# Side-chain replacements in a nanobody against a HicB family antitoxin

The target is a HicB family antitoxin from a type II toxin-antitoxin system of an Acidobacteriota bacterium; the sequence used may represent one domain. Its site spans helices and strands and mixes hydrophobic side chains with many acidic ones. The binder is a nanobody (VHH) of 118 residues.

Target sequence: MAVVHIEAEIPWRIRRVYGEHWVGICDPLELTVESETWADLMEDIALTLDAMLHDLLSNNELDQFLQDRGWTAHGPTDGAEAVRFDVPFIPALVQPDDSTAAFHR

Starting nanobody: QVKLEESGGGLVQAGGSLRLSCAASGSTYSYDVMGWFRQAPGKEREFVADIGIYTGKTYYADSVKGRFTIYRDNYKNTVYLQMNSLKPEDTAVYYCNAHNTYLGVDYWGQGTQVTVSS

A model of the two together, with the target as the first chain:
């Protein structure tokens, strides 16, 4: 398993929905991730970013995506299936809101 | 925009199986969840199952747990619903759904009829 390290600043707003779960929101990438615990949320964000970059790689769109955003990548980029993207992100806890959005539809 | 094309519906005897397919086309990042809803005549559309495109997490309605399996193929943009042990109460039009969680936007297919005879 080869690891490709991404240099990027990816802010995520993290909030707890009262009595239920955690939500992370990334406005620059227009992503929302929901998980039962804070620890699960961190893991699910990492999985989401890795999966997104894999989709871009398989579509030959990764280089342009990185260039458009000023992100850089370090490590193998030849499209091997044994590649994992290590994508940093910056979680920031925000105040809970009283939204009635369901954890699952 | 996102276009969804369902296939795989039909007539089957109770206890039988069907596999529904939904192929999505459109912009990358337009959705992060794909799934299925169904609507029987005279009833409201109800959730059946969905899958997170990036996380792979699946969720099922209680009425289908253990009988239905949702999965995404390795070639992406296609989601399947394997329906086993079908019952007459599974009879409905099944709609593919793609959901953008950030924007709160839903895209719908035109539906495929599933009919389970006793």
């Amino acid at each position: 398993m080869a690891v490709v390290h991404i240099e990027a600043e990816i802010p995520w707003r993290i909030r707890r929905v009262y009595g239920e779960h955690w939500v992370g929101i990334c406005d620059p990438l227009e992503l929302t991730v929901e998980s039962e615990t804070w620890a699960d949320l961190m893991e699910d964000i990492a999985l989401t970013l890795d999966a997104m970059l894999h989709d871009l790689l398989s579509n030959n769109e990764l280089d342009q995506f990185l260039q458009d955003r000023g992100w850089t990548a370090h490590g193998p980029t030849d499209g091997a299936e044994a590649v994992r993207f290590d994508v940093p992100f910056i979680p920031a806890l925000v105040q809970p809101d009283d939204s009635t959005a369901a954890f699952h539809r | 925009q996102v276009k969804l094309e369902e296939s795989g519906g039909g007539l089957v005897q109770a206890g039988g199986s069907l596999r529904l397919s939904c192929a999505a086309s459109g912009s990358t990042y337009s959705y992060d969840v794909m799934g299925w809803f169904r609507q029987a005549p005279g009833k409201e559309r109800e959730f059946v199952a969905d899958i997170g495109i990036y996380t792979g997490k699946t969720y099922y309605a209680d009425s289908v747990k253990g009988r239905f399996t949702i999965y995404r193929d390795n070639y992406k943009n296609t989601v399947y619903l394997q329906m086993n042990s079908l019952k007459p109460e599974d009879t409905a039009v099944y709609y593919c759904n793609a959901h953008n969680t950030y924007l709160g936007v839903d895209y719908w297919g035109q539906g495929t009829q599933v009919t389970v005879s006793s």

All structures and changes in binding described here are computed, not measured. Numbering is sequential along each chain rather than by an antibody scheme, and residues belong to the binder unless marked as the target's. Each candidate is made from, and compared with, the best design so far, called the parent sequence.

## CDR1 and CDR2

Scoring Y29A suggests poorer binding to the target. In CDR1, Y29 rests against target L56 and F65, whereas alanine makes no lasting contact. The ring probably covers a hydrophobic patch that a methyl group cannot reach, and tyrosine is retained.

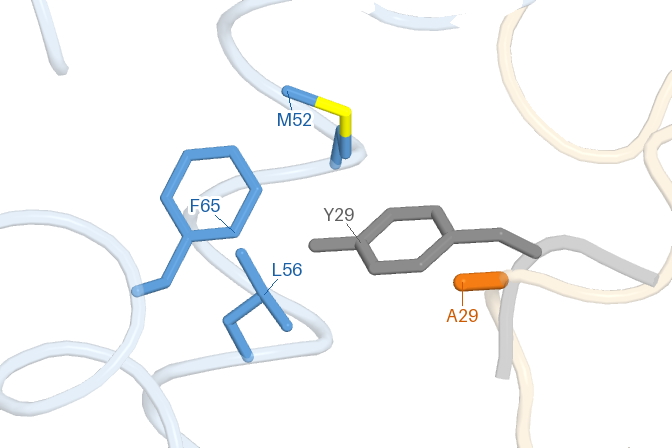
Y29A near target M52, L56 and F65, with the old side chain in gray, the new one in orange and target residues in blue. Here and below, any dashes link polar atoms that lie close in one sampled model; the description keeps to bonds found in a majority of the models.

The G52R candidate is scored against the parent sequence, and its predicted binding is better. Glycine at this CDR2 position has no stable contact, while arginine just reaches target E34 and F103. So light a contact explains little, although a positive charge may suit the acidic surroundings. G52R is carried forward.

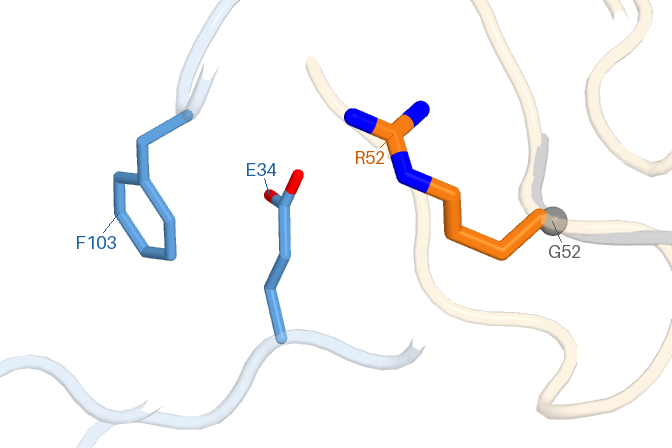
G52R near target E34 and F103.

The binder is altered by Y54G and L103I, and its modelled grip is greatly loosened. In the parent sequence, Y54 of CDR2 lies on target helix residues T48, A51 and M52, and L103 of CDR3 grazes target E30. The candidate cannot be placed reliably on the target and is dropped. Loss of the ring is a plausible cause, but the replacements are not separated.

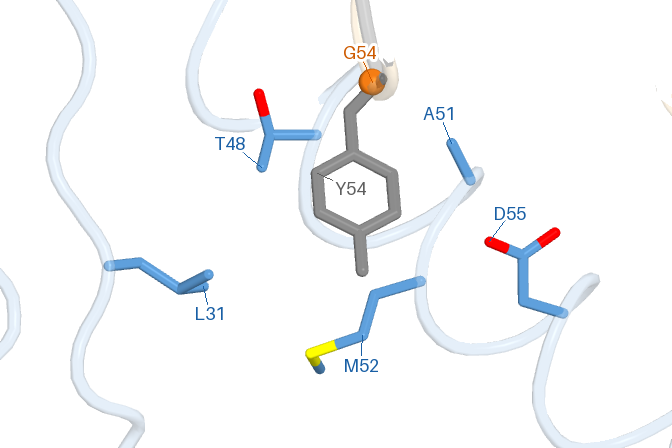
Y54G, overlaid on the parent pose, with target L31, T48, A51, M52 and D55.

Introducing T55A and Y59R into CDR2 decreases predicted affinity. Alanine gives up the contact of T55 with target D44, and arginine only brushes target H104, against which Y59 packs. A hydrogen bond from N97 to target R105 also disappears. Any of these losses could contribute, and neither replacement is kept.

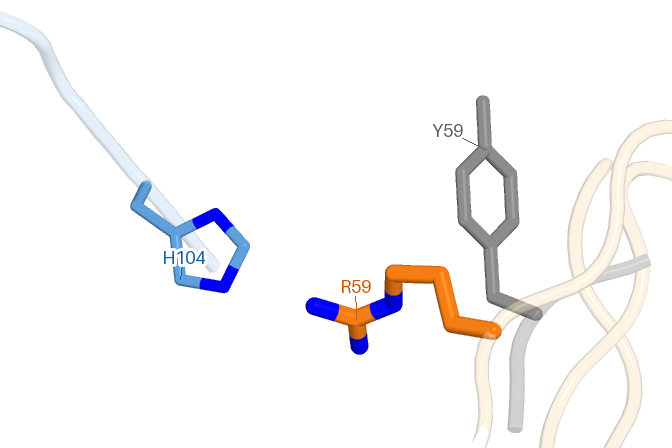
Y59R beside target H104.

R52E with L103I is expected to weaken the complex severely. The light contacts of R52 with target E34 and F103, and of L103 with target E30, give way to an uncertain binding geometry. Repulsion between the new glutamate and target E34 would fit the earlier gain from arginine. However, L103I is common to both large losses so far and may contribute. The parent sequence stands.

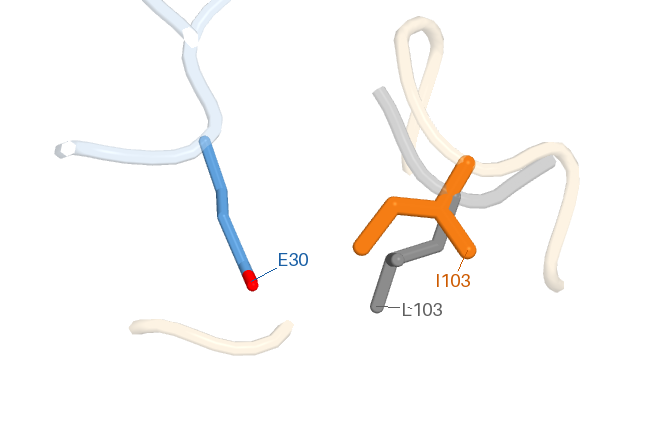
L103I, overlaid on the parent pose, with target E30.

I53V, when placed in the parent sequence, leaves predicted binding about where it was. Neither side chain at this CDR2 position engages the target steadily, which may be why removing one carbon matters little. Isoleucine stays.

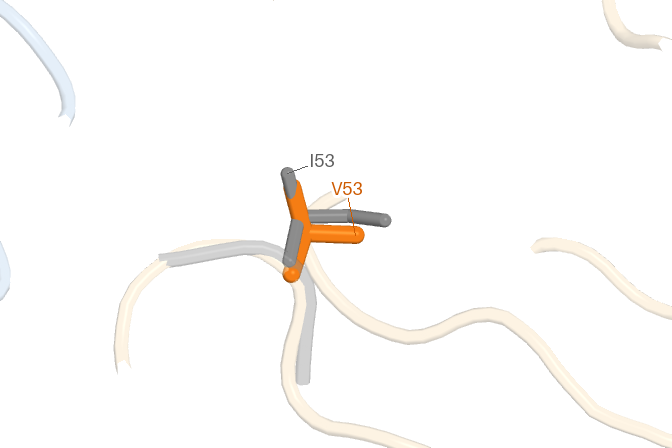
I53V, with no target residue close enough to be drawn.

Scoring K57L with Y59P suggests much poorer binding. In the parent sequence, K57 forms a salt bridge with target D44 and Y59 lies against target H104; the candidate has no dependable placement and is discarded. Leucine cannot pair with a carboxylate, and proline removes a backbone hydrogen-bond donor and may distort the end of CDR2.

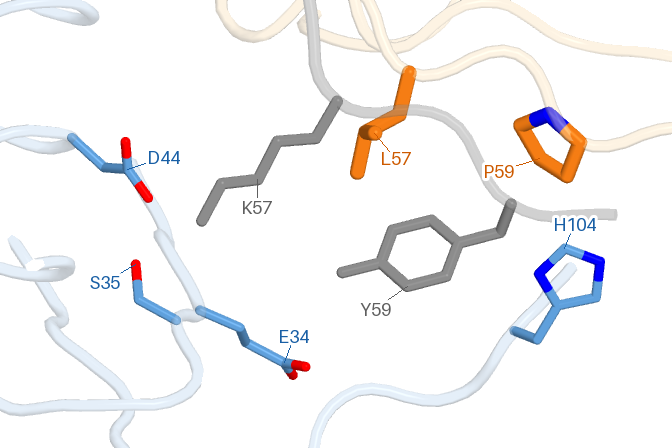
K57L and Y59P with target E34, S35, D44 and H104.

## The loops facing the target's strands and helices

The candidate carrying T55D and Y102H is compared with the parent sequence, and its computed binding is far worse. T55 sits against target D44, where aspartate would bring like charges together. Y102 in CDR3 contacts target I25, D27, E30 and L31 and hydrogen-bonds to target D27, an arrangement the smaller histidine may not reproduce. Without a trustworthy model of the new complex, both explanations remain inferences. Neither replacement is adopted.

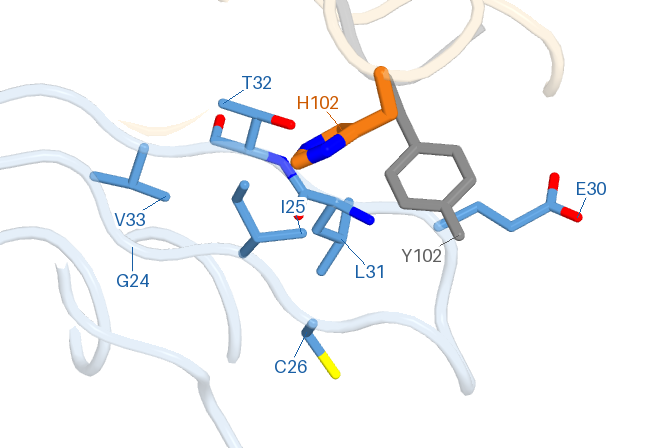
Y102H, overlaid on the parent pose, with target residues including I25, E30, L31 and T32.

The binder is altered by S30G and V33I in CDR1, and its predicted grip is tightened. Position 30 has no persistent contact before or after, and position 33 loses a marginal one with target R105. Elsewhere, T28 settles against target D55 and L56, and Y29 gains a hydrogen bond to target R69. Meanwhile, Y59 leaves target H104, and D106 loses its salt bridge to target R105. The benefit may therefore be indirect, through a reseating of CDR1. Both replacements enter the parent sequence.

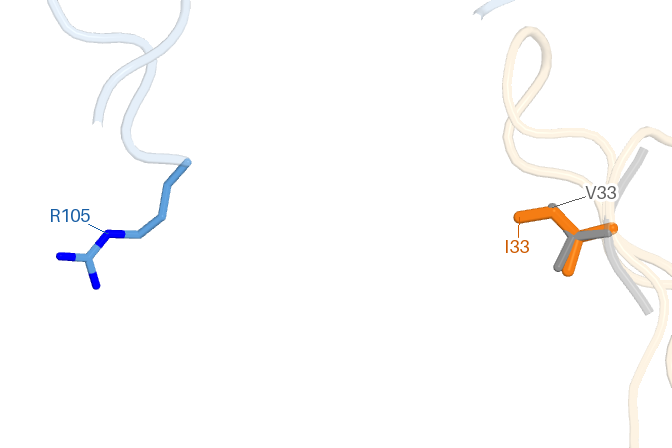
V33I near target R105.

Introducing T55I and V105E increases computed affinity. Isoleucine keeps the contact with target D44 and adds target L47, plausibly because a larger nonpolar side chain suits that leucine. Position 105 in CDR3 has no regular contact in either form. Y29 gains a hydrogen bond to the backbone of target L29, while T28 loses its contacts with target D55, L56 and N59. The gain cannot be assigned to either replacement alone, and both are carried forward.

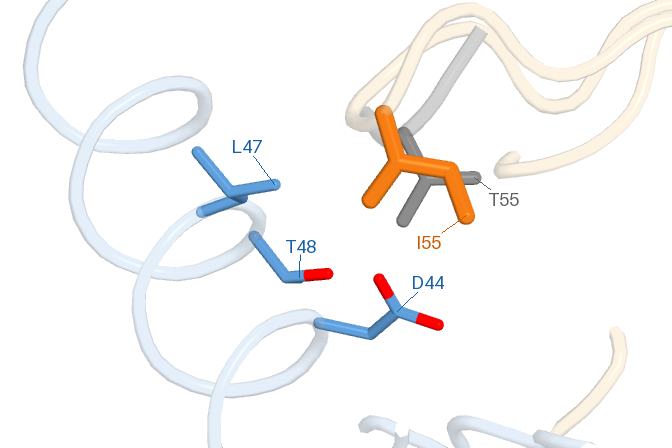
T55I with target D44, L47 and T48.

Y59S with L103P is expected to weaken the complex greatly. By this stage Y59 has no stable target contact and L103 only skims target E30, so direct contacts do not explain why the candidate lacks a well-defined pose. Proline might bend CDR3 next to Y102, or Y59 might support the binder's own structure. The pair is set aside.

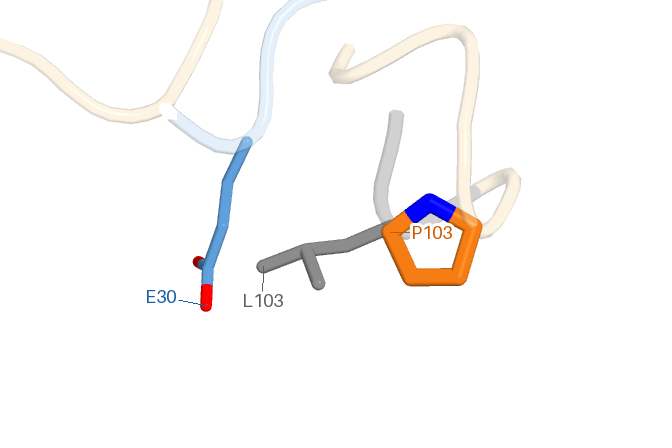
L103P, overlaid on the parent pose, with target E30.

T28A and N97G, when placed in the parent sequence, shift predicted binding very unfavorably. Neither original residue holds the target steadily. In the candidate the binder moves: A28 meets target D55 and N59, G97 grazes target F103, I33 and F37 also reach that phenylalanine, and F47 meets target H104. These added contacts do not account for the decline; glycine may loosen the base of CDR3. The parent sequence is unchanged.

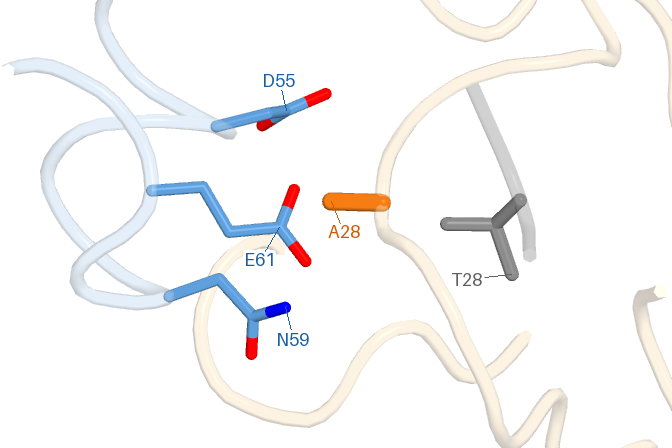
T28A, with the parent binder overlaid on the new pose, near target D55, N59 and E61.

## CDR2 along the target helix

Scoring D50W with Y54M suggests far poorer binding. D50 has no consistent target contact in the parent sequence, while Y54 lies on target T48 and A51. The candidate finds no convincing orientation and is not kept. Tryptophan may crowd the start of CDR2, and flexible methionine may be a poor substitute for a flat ring.

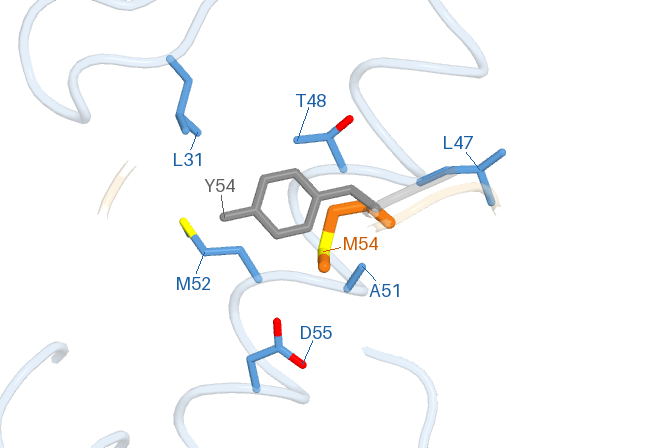
Y54M, overlaid on the parent pose, with target L31, L47, T48, A51, M52 and D55.

The D50N and Y54L candidate is scored against the parent sequence, and its binding is predicted to be much worse. Leucine keeps target A51 but loses target T48, and N50 makes only a glancing contact with target R105. The binder shifts, bringing F47 to target R105 and I55 to target T48. In exchange, Y29 leaves target M52, Y102 leaves target L31, and the framework residue R72 loses its salt bridge to target D55. Local changes thus appear to disturb the wider interface, and both are discarded.

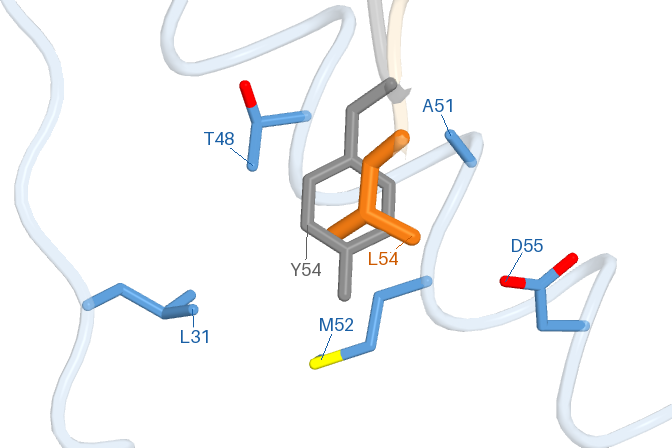
Y54L with target L31, T48, A51, M52 and D55.

The binder is altered by Y54L and I55V, and its modelled grip is sharply loosened. Each smaller side chain loses a partner: L54 retains target A51 without T48, and V55 retains target D44 without L47. The pose moves, and R72 again parts from target D55. New contacts of F37, R52 and Y59 with target R105, F103 and H104, respectively, apparently do not compensate. The repeated pattern points toward Y54L without isolating it, and the parent sequence stands.

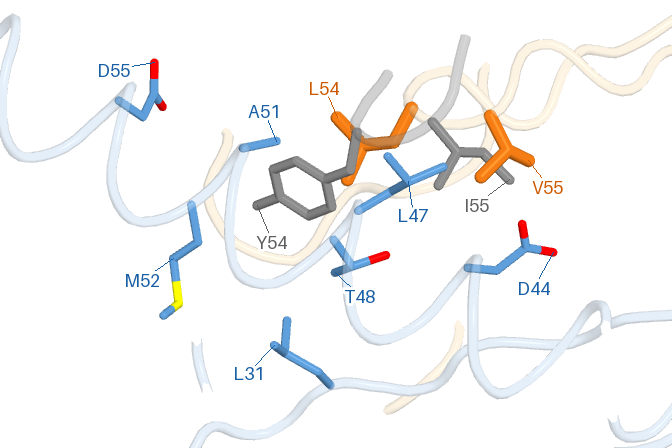
Y54L and I55V with target residues including D44, L47, T48, A51 and D55.

## CDR3 at the target's strands

Introducing Y59P and Y102I greatly decreases predicted affinity. Y59 is not steadily engaged, but Y102 lies against target I25, D27, E30 and L31 and supplies the hydrogen bond to target D27. Isoleucine has neither ring nor hydroxyl, and proline may strain CDR2. The candidate cannot be positioned with confidence and is dropped.

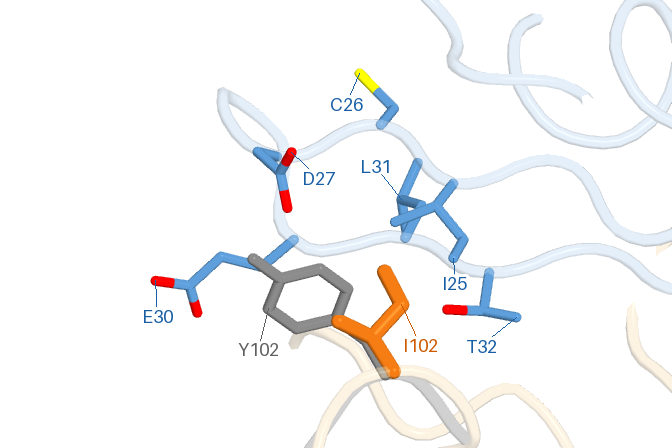
Y102I, overlaid on the parent pose, with target I25, C26, D27, E30, L31 and T32.

G30S with Y102F is expected to make the complex much weaker. Phenylalanine still meets target I25, D27 and E30, but loses target L31 and the hydrogen bond to target D27. Restoring serine at position 30 removes a faint contact with target L31, and Y29 loses its hydrogen bond to the backbone of target L29. The tyrosine hydroxyl probably matters, though partly undoing the earlier CDR1 change may also cost. Neither replacement is retained.

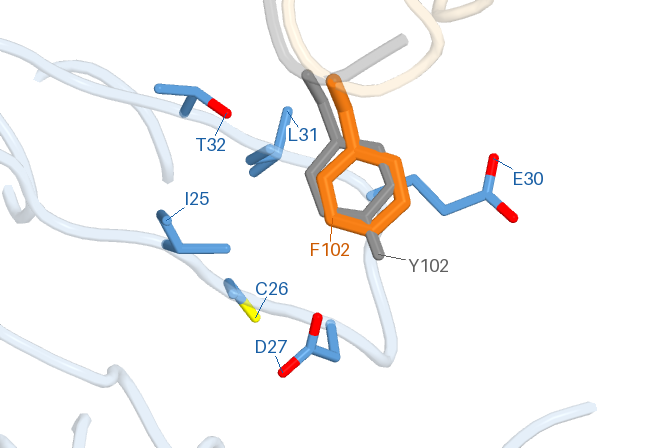
Y102F with target I25, C26, D27, E30, L31 and T32.

Y102L and L103K, when placed in the parent sequence, shift computed binding strongly for the worse. Leucine cannot reproduce the aromatic packing of Y102 or its hydrogen bond to target D27. Lysine could in principle pair with target E30, which L103 lightly contacts, but no reliable complex emerges to support this. The candidate is not adopted.

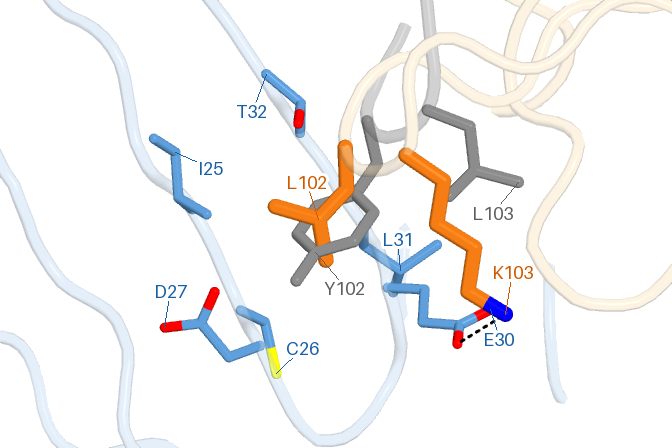
Y102L and L103K with target I25, C26, D27, E30, L31 and T32.

## The whole interface

The best design carries S30G, V33I, G52R, T55I and V105E. It is predicted to bind far better than the starting nanobody, and its interface is modelled with moderate confidence.

Final sequence: QVKLEESGGGLVQAGGSLRLSCAASGSTYGYDIMGWFRQAPGKEREFVADIRIYIGKTYYADSVKGRFTIYRDNYKNTVYLQMNSLKPEDTAVYYCNAHNTYLGEDYWGQGTQVTVSS

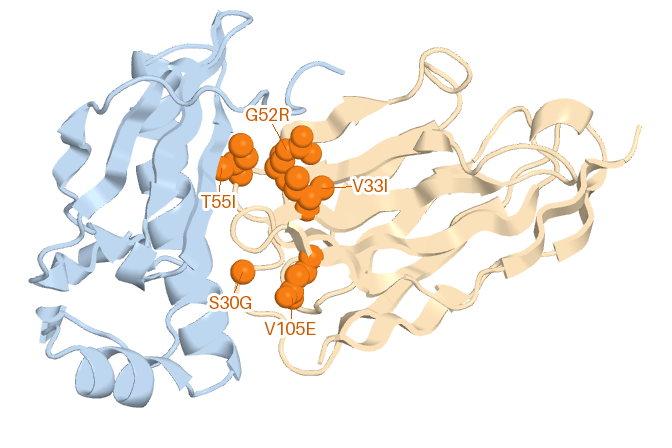
The final complex, with the target in pale blue, the binder in pale orange and side chains that differ from the start as orange spheres.

The predictions favor an interface built on three binder tyrosines. Y29 covers target L29, M52 and F65 and hydrogen-bonds to the backbone of target L29. Y54 lies on target T48 and A51. Y102 spans target I25, D27, E30 and L31 and hydrogen-bonds to the aspartate. Only Y29 is tested alone, but every candidate that replaces Y54 or Y102 has much poorer predicted binding.

Around these, the models favor a sizeable nonpolar side chain at position 55, reaching target L47, and arginine at position 52, although it has no firm contact in the final complex. Glycine at 30 and isoleucine at 33 are favored as a pair. R72 forms a salt bridge with target D55, Y75 hydrogen-bonds to target E81, and T101 rests on target T32; none of these three is varied.

The predictions argue against smaller or nonaromatic substitutes for the three tyrosines. More tentatively, because the evidence comes from paired replacements, they also disfavor acidic residues at 52 or 55, proline at 59 or 103, and glycine at 97.